# A minibinder against the sheet face of a cupin domain

The surface covered in this work was a stretch of β-sheet on a cupin domain-containing protein from Thiomicrorhabdus. Its strands carried aromatic and aliphatic side chains, with charged residues among them and in the adjoining loops. The binder was a helical miniprotein of 92 residues.

Target sequence: MSRNNLFKALGNAPEFGPHTENFFEKGRVRVDFYKPGEVDEMKKNKHDTLFFVTSGDGYVFNNGKQHPVEKGEVVFVKAGKDHKFFNFSLDFTTWIVHLK

Starting binder sequence: SDEELLEEALEILFENGIDRKTYISARIWLFIKRRYGSSEIPDDVEDEEEMDEEVRDVLRGYREFKKLSPKDQEKGLDELEKKLDKYEKKSQ

Predicted starting complex, target first:
């Protein structure tokens, strides 16, 4: 659990929606922490994106195909293509690398 | 280059606590991306047959690694890393 998540757990306000936190940005590369909310919405990214599954497991829909994912797997999502995670565990987290 | 920036990001992620399995998986992805230069990577066995032998060897090794029990995984990661190191020298 990140330090920010610990402080939110100690506060009174519930956590809403997906949680994203920037960790690194240099040139055209941006790295974020990403934890989807209870439902991850179908979406398209403007740029090519890598998801690194860092905890938990689930499924990914990616450009018309779907497959299971678990900790230690990398998912590449091409710019402009639909994707979402679904049927994922409560502890499902990812790191995102955007190629701007 | 995009590949150089991706390498830097991957090393930063590893230094900041992504586990070794995730790191090696990302290195495999980067290895494939360097060879094909595109964001589209084949995702099944038949598409894999269209790839060069070194990429197929790495993917074959990764599939075998995924079959290993947790207690054997560290040795499996060692073998995958050696394979990546070997082929990355040739691709430079």
């Amino acid at each position: 659990m990140s330090r920010n998540n610990l402080f939110k757990a100690l506060g009174n306000a519930p956590e809403f929606g997906p949680h994203t936190e920037n960790f690194f940005e240099k040139g055209r590369v941006r790295v974020d922490f990403y934890k989807p909310g209870e439902v991850d919405e179908m979406k398209k990214n403007k740029h090519d994106t890598l998801f690194f599954v860092t905890s938990g497991d689930g499924y990914v829909f990616n450009n018309g195909k779907q497959h299971p994912v678990e900790k230690g797997e990398v998912v590449f999502v091409k710019a402009g293509k639909d994707h979402k995670f679904f049927n994922f565990s409560l502890d499902f987290t990812t790191w995102i690398v955007h190629l701007k | 280059s995009d590949e150089e920036l991706l390498e830097e990001a991957l090393e930063i992620l590893f230094e900041n606590g992504i586990d070794r399995k995730t790191y090696i998986s990302a290195r495999i992805w980067l290895f494939i991306k360097r060879r094909y230069g595109s964001s589209e990577i084949p995702d099944d066995v038949e598409d894999e047959e269209e790839m060069d032998e070194e990429v197929r060897d790495v993917l074959r090794g990764y599939r075998e690694f995924k079959k290993l029990s947790p207690k054997d995984q560290e040795k499996g990661l060692d073998e995958l890393e050696k394979k990546l190191d070997k082929y990355e020298k040739k691709s430079q």

All structures and binding effects here were computed from modelled complexes, and none was measured. Each design was built on, and compared with, the best one up to that point, called the reference.

## The binder's loops and the starts of its helices

The first design changed binder aspartate 19, in the loop after the first helix, to tyrosine. The starting binder had no reliable modelled position on the target, so no partners could be assigned to Asp19. Predicted binding deteriorated after the change. The tyrosine version was also placed uncertainly, leaving no contacts to explain the result, and the start remained the reference.

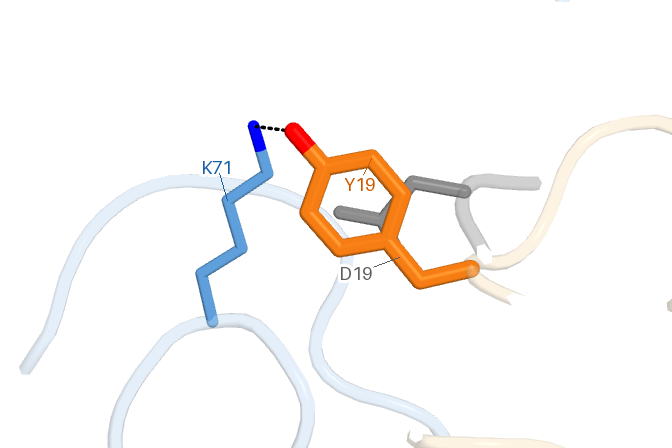
Binder aspartate 19 to tyrosine near target Lys71, with the old side chain in gray, the new one in orange and target residues in blue. These views use one predicted model apiece and draw its polar contacts as dashes; the discussion ignores those that don't recur across predictions.

The next design changed aspartate 2, in the first helix, to arginine and glutamate 40, in a loop, to leucine. Neither old residue had known partners. The pair probably left the binder binding just as tightly, going by the prediction. Arg2 formed a salt bridge with target Asp48, while Leu40 made no lasting contact. That charge pair was evidently not enough to give this design an advantage, and neither change was kept.

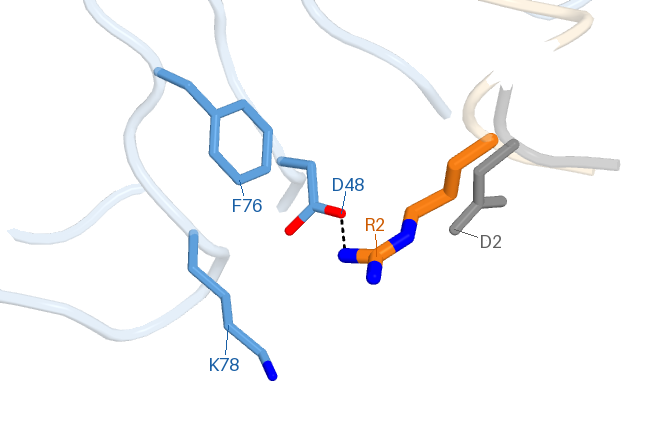
Binder aspartate 2 to arginine beside target Asp48, Phe76 and Lys78, with the old binder laid onto the new pose.

Again from the unplaced start, aspartate 2 was changed to glutamine, together with threonine 22, in the second helix, to glutamine. Put simply, the pair was predicted to make the binder stick far more tightly, and this design became the reference. Gln2 hydrogen-bonded to the backbone of target Arg28 and Lys100 and lay against Arg28 and Leu99. Gln22 rested on target Phe52, Gly72, Glu73 and Val74, and hydrogen-bonded to the backbone of Val53 and Glu73.

Glutamine carries both a donor and an acceptor on a flexible, uncharged arm, which suits exposed backbone. The two residues may have pinned the binder at separate places, though their shares of the gain could not be separated.

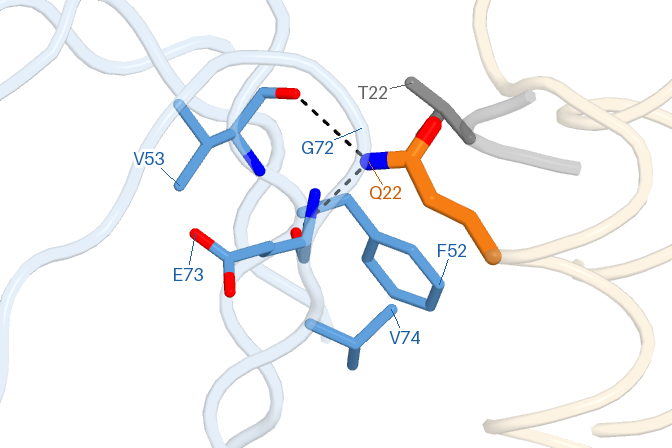
Binder threonine 22 to glutamine, with target Phe52, Val53, Gly72, Glu73 and Val74.

## The first helix and position 22

Binder leucine 13, which sat against target Val31, Phe52 and Trp95, was changed to isoleucine. With this substitution, engagement with the target was expected to be badly impaired, and the leucine stayed. Ile13 still met Phe52 and Trp95 but no longer Val31. Elsewhere, binder Gln2 left target Leu99, and binder Ser38 lost a hydrogen bond to target Asp48. Isoleucine is as greasy as leucine but branches closer to the backbone, so a poorer fit here may have shifted the whole binder.

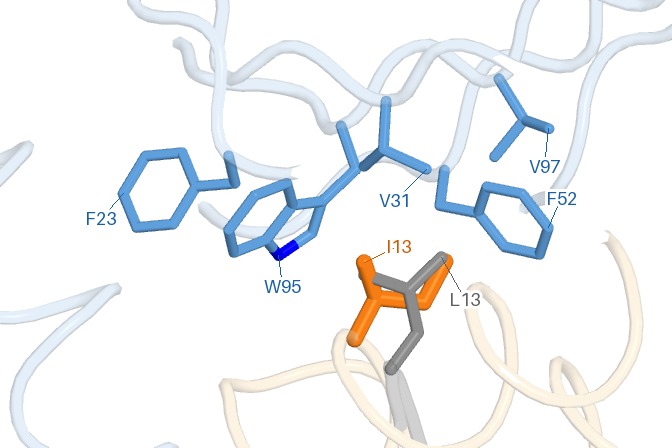
Binder leucine 13 to isoleucine among target Phe23, Val31, Phe52, Trp95 and Val97.

Glutamate 8, on the same helix, formed a salt bridge with target Lys26 and was changed to valine. With valine, the binder's modelled hold loosened, so the change was dropped. Val8 had no consistent partner on the target. The likely cost was the lost charge pair, which a short hydrocarbon side chain could not replace.

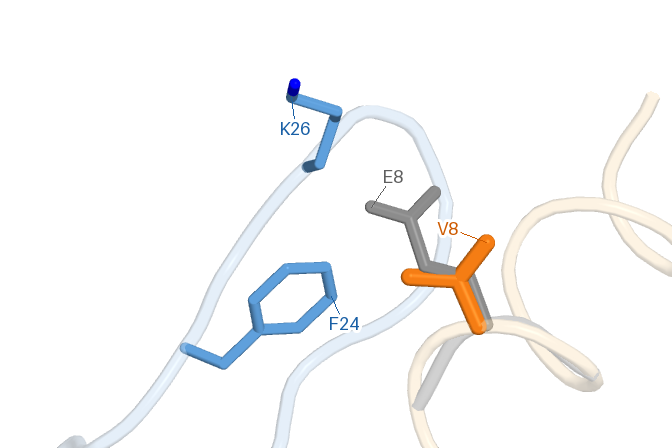
Binder glutamate 8 to valine, with target Phe24 and Lys26.

One design changed glutamine 2 back to aspartate and glutamine 22 to phenylalanine. Gln2 had bonded to the backbone of target Arg28 and Lys100, and Gln22 to that of Val53 and Glu73. Introducing the pair lowered predicted binding sharply, and both glutamines were retained.

Asp2 made a salt bridge with Arg28 but lost the backbone bonds and the contact with Leu99. Phe22 covered much the same patch as the glutamine, with no side-chain group able to form its hydrogen bonds. Binder Asn16 gained a contact with target Trp95. The new contacts apparently could not stand in for the backbone bonds, although the loss could not be assigned to either change alone.

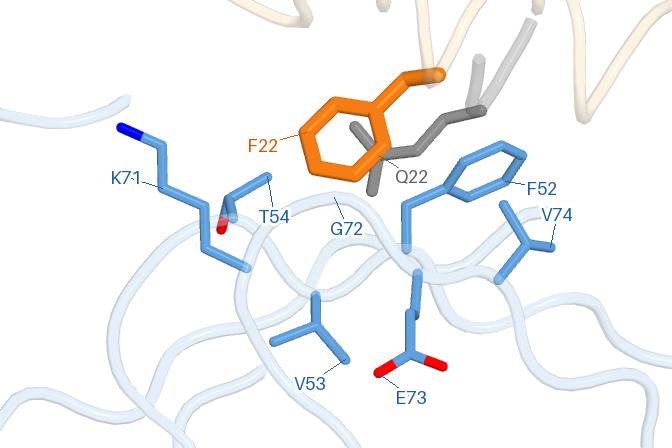
Binder glutamine 22 to phenylalanine, with target Phe52, Val53, Thr54 and Lys71 through Val74.

Glutamine 2, with its reach to target Arg28, Leu99 and Lys100, was then changed on its own to asparagine. Computed binding deteriorated, and the reference stood. Asn2 still touched Arg28 but made neither the backbone bonds nor the Leu99 contact. Asparagine offers the same amide on an arm one carbon shorter, which suggested that length mattered here.

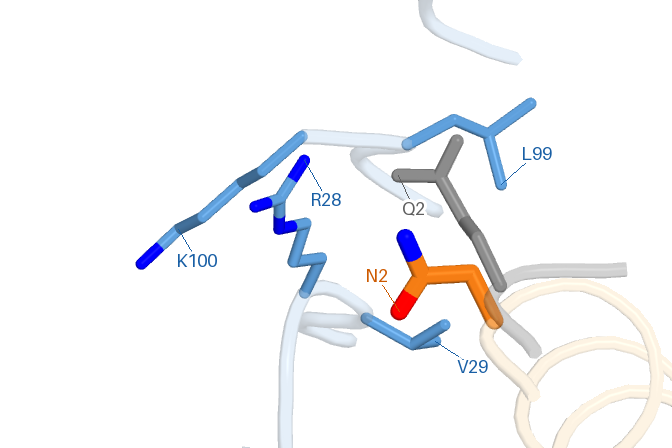
Binder glutamine 2 to asparagine, with target Arg28, Val29, Leu99 and Lys100.

## The rim of the interface and beyond

Proline 70, in the binder's fourth helix, had no regular contact with the target and was changed to lysine. By the prediction, this probably left the binder binding more tightly, and the design became the reference. Lys70 did not engage the target either, and the hydrogen bond to target Asp48 merely passed from binder Ser38 to Ser39. The contacts did not explain the gain, though an effect on the binder's own helix was possible.

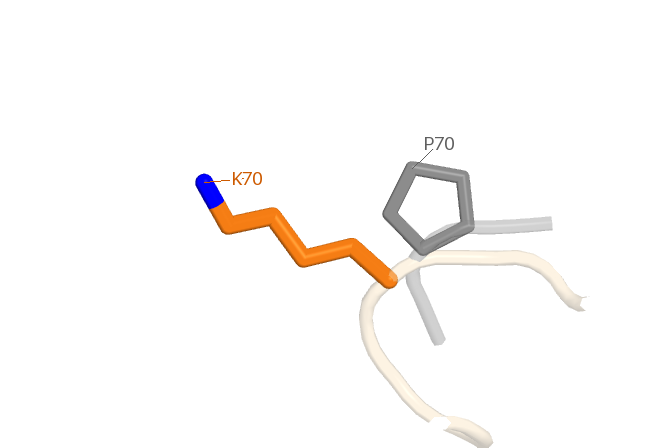
Binder proline 70 to lysine, with no target residue close enough to be drawn.

Leucine 5, in the first helix, lay against target Lys26 and Val29 and was changed to histidine. In the model, the binder stuck about as well as before, and the change was not adopted. His5 kept both contacts and added a hydrogen bond to the backbone of Lys26. This edge position seemed to accept a polar ring, with the new bond perhaps only offsetting some lost hydrophobic contact.

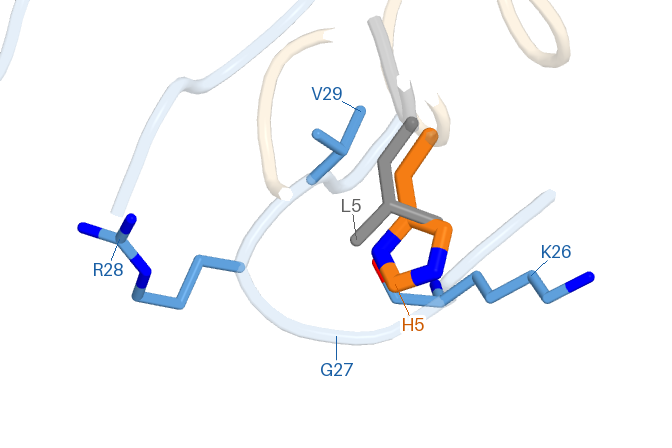
Binder leucine 5 to histidine, with target Lys26, Gly27, Arg28 and Val29.

The same leucine 5 was next changed to glutamate, along with aspartate 19, which only grazed target Gly72, to phenylalanine. With both, predicted engagement was roughly preserved, and the reference was unchanged. Glu5 lay along target Lys26, Gly27 and Val29 and bonded to the backbone of Arg28, while Phe19 settled against Lys71 and Gly72. Binder Glu8 drew closer to Lys26, but binder Trp29 and Lys33 both lost their contacts with target Asp48. Gains on one side may have cancelled losses on the other.

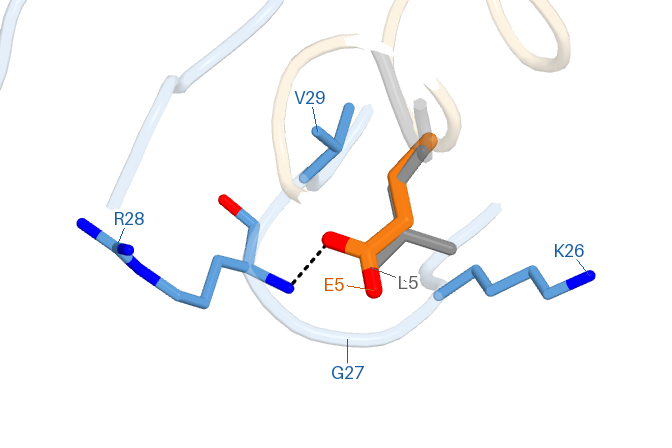
Binder leucine 5 to glutamate, with target Lys26, Gly27, Arg28 and Val29.

Lysine 21, in the second helix, only brushed target Gly72 and was changed to isoleucine. The predicted hold on the target loosened, so the lysine stayed. Ile21 was just as marginal a contact, and the differences appeared elsewhere. Binder Ser39 lost its hydrogen bond to target Asp48, Pro42 came away from target Phe76, and Asp44 lost its salt bridge to target Lys65. This pointed to an indirect effect on how the loop after the second helix was seated.

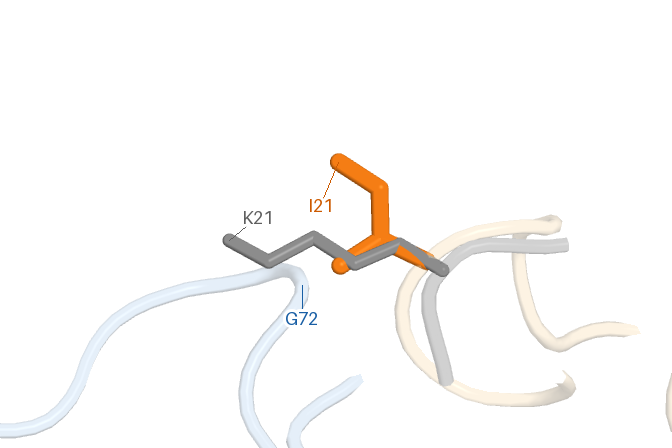
Binder lysine 21 to isoleucine beside target Gly72.

Within that loop, isoleucine 41 rested on target Phe76 and was changed to aspartate. Introducing it raised predicted binding, and the design became the reference. Asp41 still lay against Phe76 and gained no new partner, so the contacts left the improvement unexplained. A small charged residue may simply have suited the loop better than a bulky hydrophobic one.

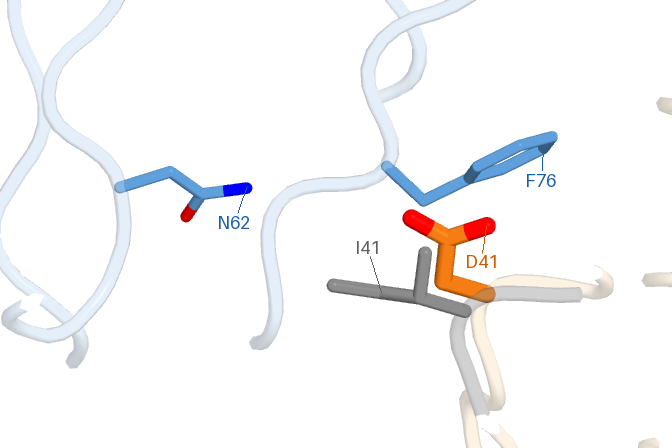
Binder isoleucine 41 to aspartate, with target Asn62 and Phe76.

## Around target Phe24 and Phe52

Binder isoleucine 12, in the first helix, leaned on target Phe24 and was changed to leucine. Predicted binding remained comparable, and isoleucine was kept. Leu12 touched both Phe23 and Phe24. Binder Leu6, Asn16 and Ser39 picked up contacts with target Val29, Phe23 and Asp48 respectively, while binder Leu10 left Phe52 and Trp29 left Asp48. The binder seemed to resettle with no net benefit.

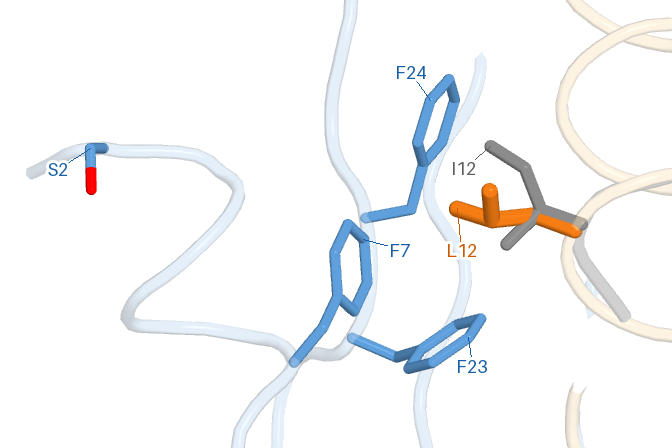
Binder isoleucine 12 to leucine, with target Ser2, Phe7, Phe23 and Phe24.

Another design changed glutamine 22 to phenylalanine and glutamate 40 to arginine. Gln22 had been bonded to the backbone of target Val53 and Glu73, whereas Glu40 only skimmed target Lys78. The pair was predicted to leave the binder binding far less tightly, and neither change was kept. The binder could no longer be placed reliably, so no new contacts could be read. Both designs carrying Phe22 had lost heavily, which cast suspicion on it, but an arginine near Lys78 could also have contributed through charge repulsion.

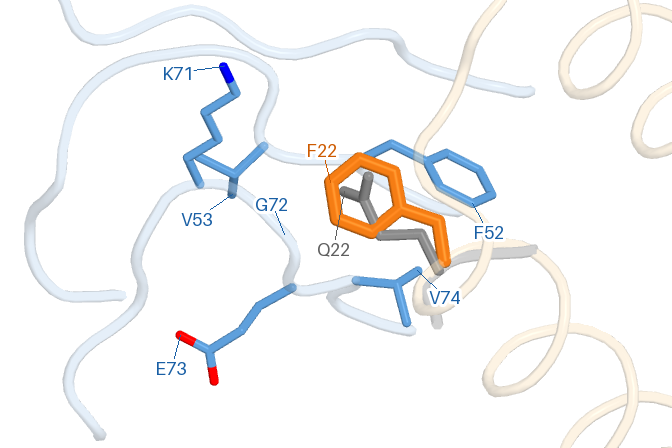
Binder glutamine 22 to phenylalanine, with target Phe52, Val53 and Lys71 through Val74.

Isoleucine 12, still against target Phe24, was also changed to alanine. The binder was modelled as sticking much as before, and the reference stood. Ala12 touched Phe23 instead of Phe24. Binder Leu13 and Asn16 also reached Phe23, and Leu6 met Val29, while Leu10, Gln22 and Trp29 lost contact with target Phe52, Glu73 and Asp48 respectively. Since isoleucine, leucine and alanine fared alike, bulk at position 12 appeared to matter little.

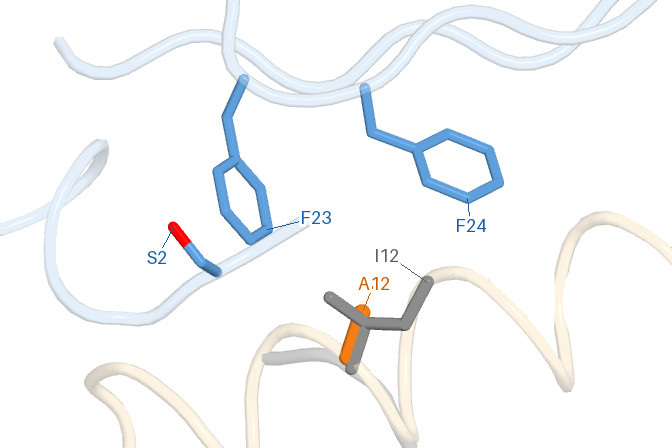
Binder isoleucine 12 to alanine, with target Ser2, Phe23 and Phe24.

Alanine 9, which also sat on target Phe24, was changed to glycine. Engagement was expected to be largely preserved, and the change was not taken forward. Gly9 made only glancing contact with Phe24 and Val31. Binder Leu6 gained target Val29, and Glu40 formed a salt bridge with target Lys78, while Gln2 came away from Arg28 and Gln22 stopped resting on Glu73. The methyl group seemed dispensable, and so did Gln2's grip on Arg28, at least when other contacts formed in its place.

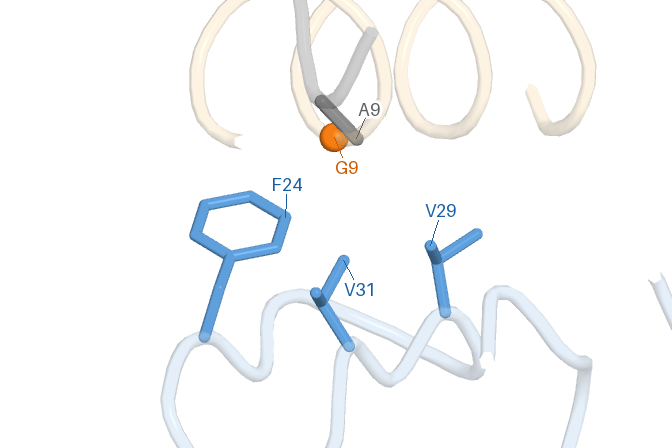
Binder alanine 9 to glycine, with target Phe24, Val29 and Val31.

## The interface as a whole

The best design carried four changes: aspartate 2 to glutamine, threonine 22 to glutamine, isoleucine 41 to aspartate and proline 70 to lysine. It was predicted to bind far better than the start, with a confidently modelled interface.

Final binder sequence: SQEELLEEALEILFENGIDRKQYISARIWLFIKRRYGSSEDPDDVEDEEEMDEEVRDVLRGYREFKKLSKKDQEKGLDELEKKLDKYEKKSQ

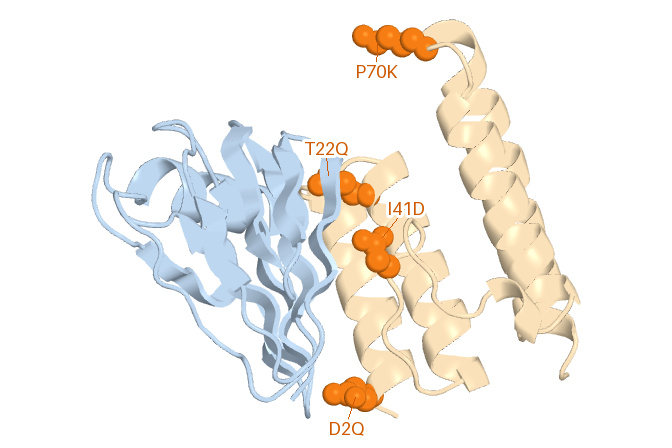
The final complex, with the target in pale blue, the binder in pale orange and the side chains that differ from the start as orange spheres.

The predictions favored a hydrophobic center held in place by polar contacts. Binder Leu13 lay against target Val31, Phe52 and Trp95, where even isoleucine fared much worse. Leu10, Ile18 and Ala26 also covered Phe52, and Trp29 spanned target Asp48, Leu50, Phe76 and Leu99, though these binder positions were never varied.

Around that center, the predictions favored glutamine at binder position 2, long enough to reach target Leu99 and the Arg28 backbone. They also favored designs with glutamine at 22, facing the backbone of Val53 and Glu73, and glutamate at 8, opposite Lys26. Binder Lys33 and Asp44 added untested salt bridges to target Asp48 and Lys65. Asp41 and Lys70 were preferred for reasons the contacts did not reveal, while positions 5, 9 and 12 tolerated the substitutions tried.

On these predictions, the changes to avoid were isoleucine at 13 or 21, valine at 8, a shorter amide at 2 and probably phenylalanine at 22, which was never tried alone. Aromatic residues at 19 brought no evident benefit in either design that carried one.